The starting design is a 64-residue minibinder that sits against acylphosphatase using an N-terminal loop and its first and third helices.

The target sequence is: MPGKSRVHVRVYGRVQGVFFRAFIKSVAEELGITGWVRNVEDGSVEIVAEGEEESLQKLIAEARKGPPLAFVERIEVEWDEYRGEFTNFQIKKRSFS

The starting binder sequence is: SFEMEDEDPAHVREANRLAREKLKEQRGKPKTKLQKRYFREAKKYVKQEDAFRASKLLYKLEKA

Folding the sequences together gives this model.
Amino acid sequence: MPGKSRVHVRVYGRVQGVFFRAFIKSVAEELGITGWVRNVEDGSVEIVAEGEEESLQKLIAEARKGPPLAFVERIEVEWDEYRGEFTNFQIKKRSFS
Amino acid sequence: SFEMEDEDPAHVREANRLAREKLKEQRGKPKTKLQKRYFREAKKYVKQEDAFRASKLLYKLEKA
Repeated sequence: MPGKSRVHVRVYGRVQGVFFRAFIKSVAEELGITGWVRNVEDGSVEIVAEGEEESLQKLIAEARKGPPLAFVERIEVEWDEYRGEFTNFQIKKRSFS
Repeated sequence: SFEMEDEDPAHVREANRLAREKLKEQRGKPKTKLQKRYFREAKKYVKQEDAFRASKLLYKLEKA
């Protein structure tokens, strides 16, 4: 798909319990990005997102800033080919609660 | 199945503490009229221990 891409992002710092996932979902929905975000056991936040490359760059920039209560220490970004895997953007939870 | 936003009581208490600290940090800064409105609304939600809504208003304050 021309112009569309996929990105895997991992965000480290004080990023859980500060509404990071809700923040990312809100930004993604505004930008027309599909995918998911989740908390990881090591305390980081993981994002897998697909959409227009320019929109994904904006999402990454917002993730690097974080919501006001967060403190982002480090971000890892890995670009990948668009797959059309997602139809919306959701907060992914621990399986089967 | 998938779960919603984290509602752990310890996380809620910490989020409210962080929101109070963030509000204090903003209190001494010069603000435009729009920023003053967002600050006042954020203050209201901090007093109500609604860290989620307080965080959203603090975000708007920072972006304004």

In the binder's loop, F2, E3 and M4 lie against target K93, while E5 touches target F19. That aromatic loop residue also meets A15 from binder helix 1 and A51, F52 and S55 from helix 3. Another target loop presents P68 to binder L58, Y59 and E62, and L69 to binder L18, A19 and S55. Binder L18, F52 and Y59 also reach target R14, A22 and F23, respectively. Binder K63 forms a salt bridge with target E62 but lies near the like charge of target K65.

All structures and outcomes here come from computation, not from measurement. Each mutant is made from, and compared with, the best design so far, called the parent sequence.

The S55L mutant is predicted to bind the target less avidly than the parent sequence. In helix 3, the small serine fits against both target F19 and L69, and with leucine there the binder can no longer be placed reliably. Leucine suits such nonpolar neighbours chemically, so the likely problem is a lack of room. S55 stays.

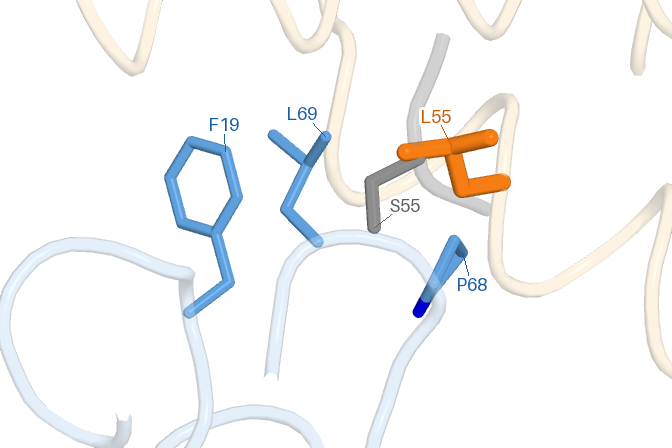
The S55L replacement is shown with target F19, P68 and L69, with the old side chain in gray, the new one in orange and target residues in blue. Dashes in these pictures mark polar contacts in a single prediction; a bond that most other predictions lack is treated as absent in the text.

The binder bearing F2K is expected to stick to the target worse than the parent sequence. F2, in the binder's loop, rests against target K93, whereas the mutant has no dependable docked position. A ring can lie along the hydrocarbon stem of a lysine, but a second lysine may repel its charged tip. The replacement is dropped.

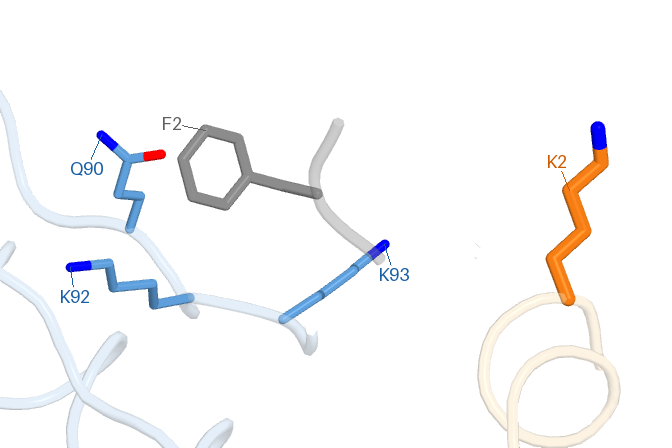
F2K is shown near target Q90, K92 and K93, with the mutant laid onto the parent's pose.

The L58H mutant is modelled as a worse binder than the parent sequence. L58 in helix 3 touches the nonpolar ring of target P68. With histidine the arrangement of the complex becomes uncertain, perhaps because this more polar side chain is a poorer partner for proline. Leucine is retained.

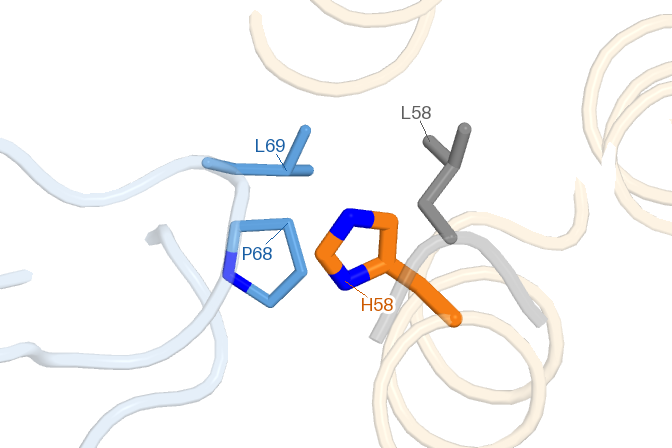
L58H is shown beside target P68 and L69, with the mutant superimposed on the parent's pose.

The computed verdict on L18Y is reduced binding. From helix 1, L18 reaches target R14 and L69, but the tyrosine mutant yields no trustworthy complex to inspect. Its longer, rigid ring plausibly fails to fit the space that leucine occupies, and the parent sequence stands.

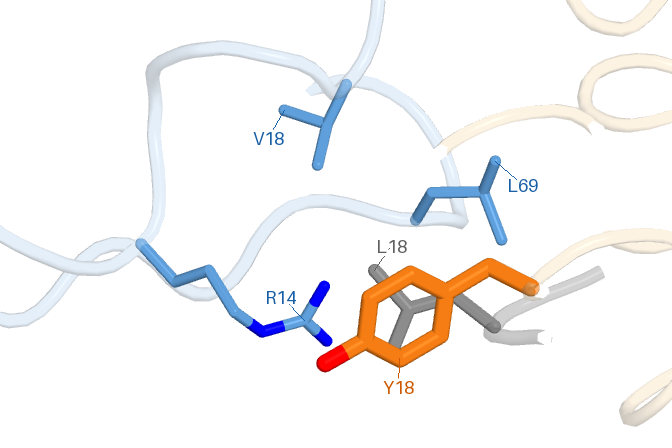
L18Y is shown with target R14, V18 and L69.

The predicted effect of A15G on the binder's hold is to loosen it. The methyl group of A15, in helix 1, touches target F19, and without it the binder's placement is unclear. Glycine both removes that small nonpolar surface and tends to destabilize helices, so either effect could be responsible. Alanine stays.

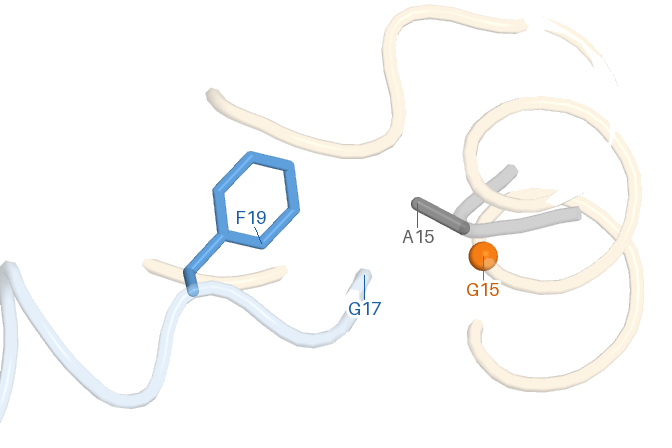
A15G is shown with target G17 and F19.

Once F2R is made, the binder is expected to grip the target more loosely than the parent sequence does. The ring that lies against target K93 is gone, and no well-defined complex emerges. Arginine and lysine fare alike here, which could reflect either charge repulsion or simply the loss of the ring. F2 is kept.

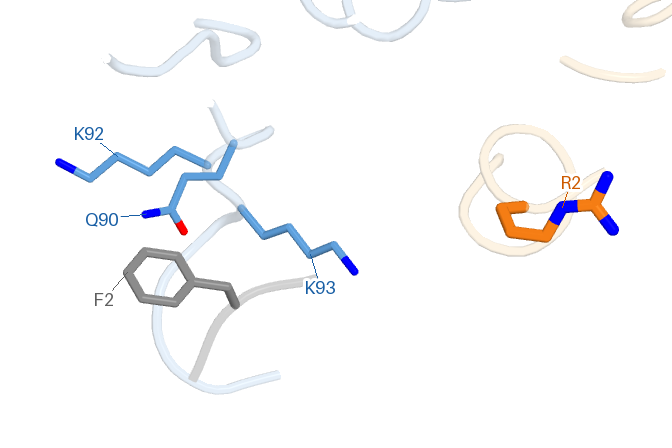
F2R is shown near target Q90, K92 and K93, with the mutant laid onto the parent's pose.

The binder's E62M mutant is predicted to bind more avidly than the parent sequence. This helix 3 position touches target P68 both before and after the replacement. The partner is the same, but methionine probably gives the proline a better nonpolar surface and avoids the cost of partly shielding a charge from water. E62M is carried forward.

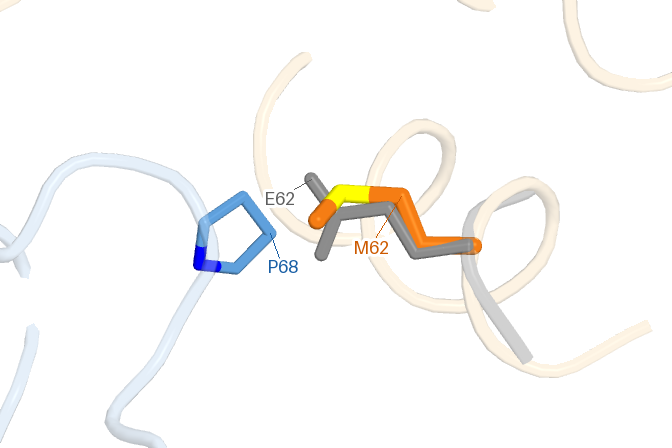
The binder's E62M replacement is shown with target P68.

The binder bearing L58R is expected to stick far worse than the new parent sequence. It gives up the leucine that meets target P68, and it cannot be docked with any certainty. Taken with the histidine mutant, this suggests that position 58 needs a nonpolar side chain shaped much like leucine. The replacement is discarded.

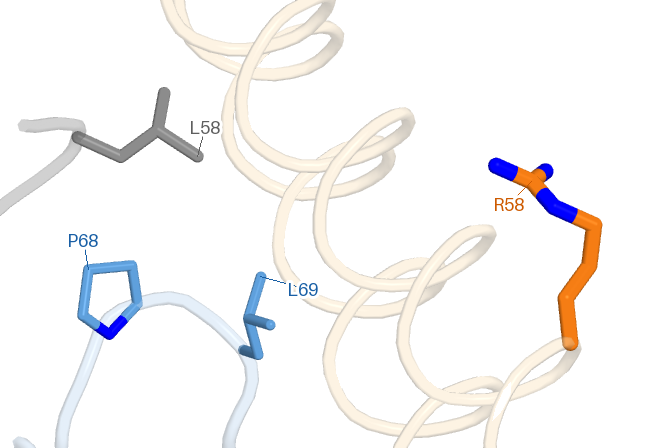
L58R is shown beside target P68 and L69, with the mutant overlaid on the parent's pose.

The E7M mutant is modelled as a better binder than the parent sequence. E7, in the binder's loop, has no lasting contact with the target, whereas methionine lies against target G17 and F19. Binder E3 also gains a contact with F19. A flexible nonpolar side chain seems to help the loop settle around the aromatic ring, and E7M joins the parent sequence.

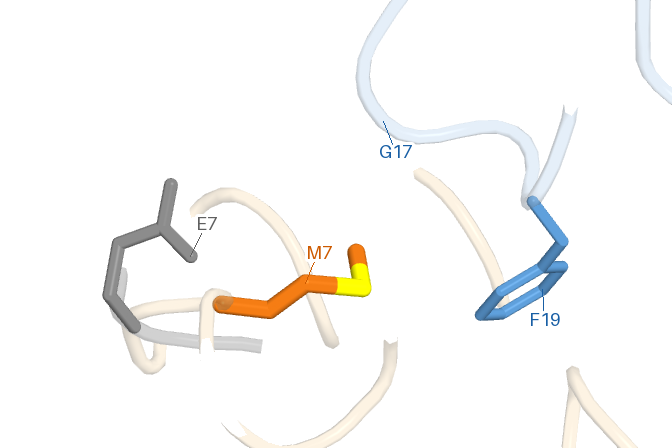
E7M is shown with target G17 and F19.

The computed verdict on E3L is essentially unchanged binding. In the parent, loop residue E3 now touches target F19, R21 and A22, forming a salt bridge with R21 and a hydrogen bond to the backbone of A22. Leucine holds none of these contacts, so the contacts alone do not explain the tie. Polar interactions may gain little overall when their partners could otherwise pair with water. E3 remains.

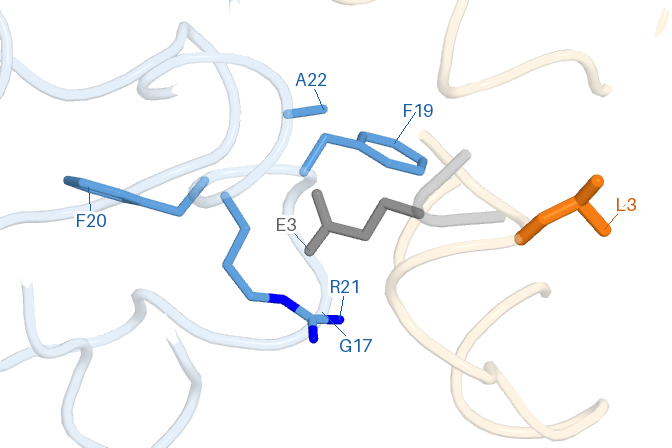
E3L is shown with target G17, F19, F20, R21 and A22.

The predicted effect of D8T on the binder's hold is to tighten it. Neither aspartate nor threonine at this loop position stays in contact with the target, although binder E3 gains a hydrogen bond to the backbone of target R21. The benefit may therefore be indirect, through the shape or charge of this acidic loop. D8T is carried forward.

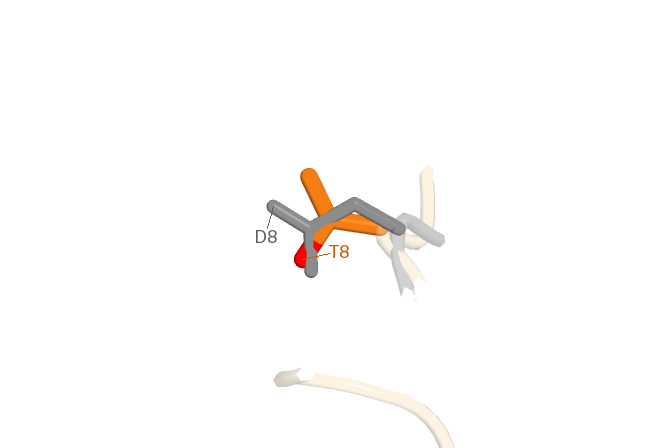
D8T is shown with no target residue close enough to draw.

Once E41L is made, the binder is expected to grip about as tightly as the parent sequence does. Position 41 lies in helix 2, and neither side chain engages the target. That probably explains why exchanging a charge for a hydrocarbon matters so little here. The parent keeps E41.

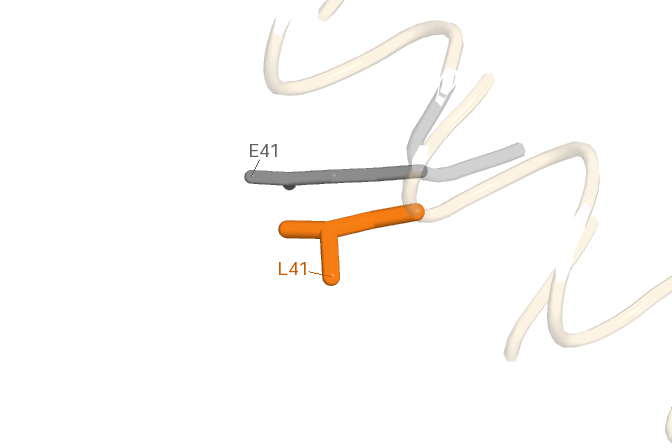
E41L is shown with no target residue within drawing range.

The A51E mutant is predicted to bind far less avidly than the parent sequence. A51 in helix 3 sits against target F19, and glutamate leaves the binder without a credible placement. It probably forces both extra bulk and a charge into a snug nonpolar contact. Alanine is retained.

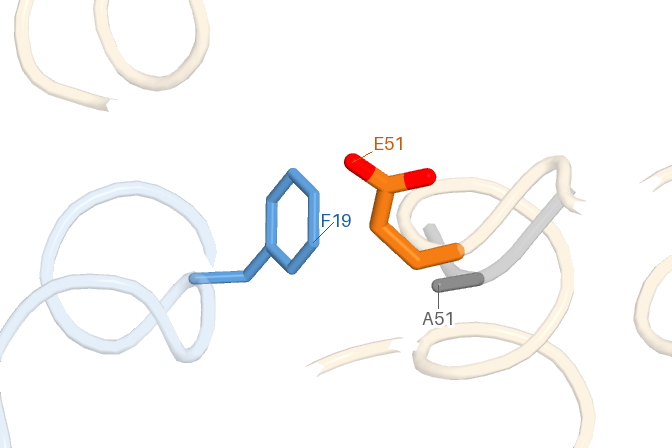
A51E is shown with target F19.

The binder bearing K43R is expected to stick about as well as the parent sequence. This helix 2 replacement preserves the positive charge, and neither residue has a persistent partner on the target, so the interface presumably feels little difference. K43 stays.

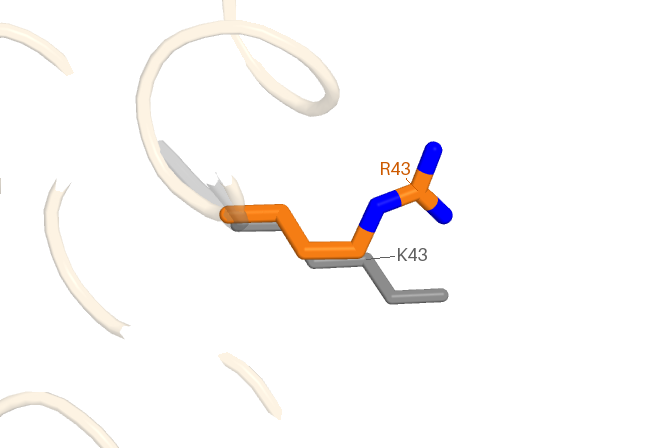
K43R is shown with no target residue near enough to include.

The H11Q mutant is modelled as a better binder than the parent sequence. H11 in helix 1 makes no sustained contact, and glutamine only grazes target G17. So faint a touch does not clearly account for the gain, though glutamine's greater tendency to form helices might contribute. H11Q is carried forward.

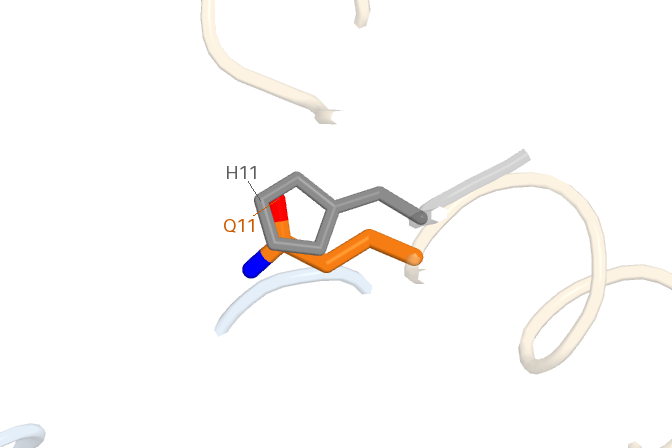
H11Q is shown with no target residue close enough to draw.

The computed verdict on E3D is about the same binding as the parent sequence. At this stage E3 hydrogen bonds to the target backbone at F19, F20, R21 and A22, touches F19 and R21, and forms a salt bridge with R21. The shorter aspartate keeps only the contact and salt bridge with R21. As with leucine, losing the backbone bonds appears to cost little, and the parent sequence is unchanged.

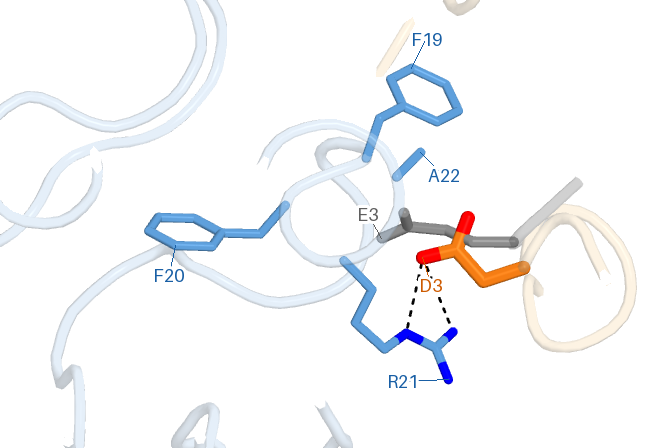
E3D is shown with target F19, F20, R21 and A22.

The best design overall carries E7M, D8T, H11Q and E62M. It is predicted to bind far better than the starting design, and its interface is modelled with confidence.

Its sequence is: SFEMEDMTPAQVREANRLAREKLKEQRGKPKTKLQKRYFREAKKYVKQEDAFRASKLLYKLMKA

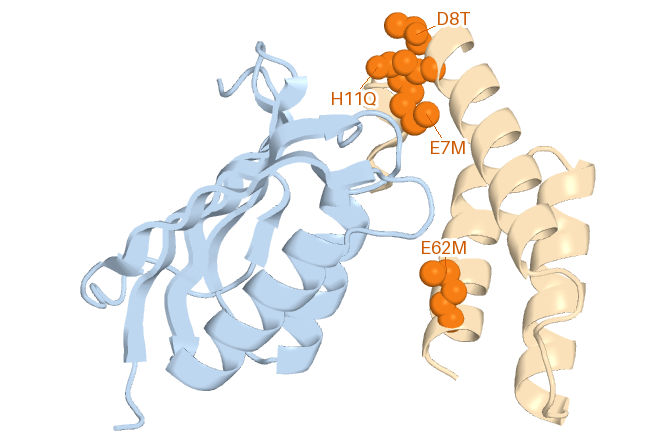
The whole final complex is shown with the target in pale blue, the binder in pale orange and the side chains that differ from the start as orange spheres.

The predictions favor a binder that fits closely, with mostly nonpolar side chains, around target F19 and the target's P68 and L69 pair. Around F19, they favor alanine at binder positions 15 and 51, a small serine at 55 and methionine reaching in from loop position 7. Around P68 and L69, they favor leucine at binder positions 18 and 58, and methionine over glutamate at 62. Binder M4, A19, K22, F52 and Y59 also line these patches in the final model, with Y59 hydrogen bonding to target E62, but no mutant tests them.

Outside those patches, the predictions prefer threonine at binder position 8 and glutamine at 11, for reasons the contacts leave open. They tolerate the replacements tried in helix 2, and also leucine or aspartate at position 3, despite the polar bonds that glutamate makes there. They argue against a positive charge in place of binder F2, at least in the starting pose near target K93. Within the patches, they disfavor extra bulk at 18 or 55, glycine at 15 and histidine at 58, and most strongly the charged side chains glutamate at 51 and arginine at 58.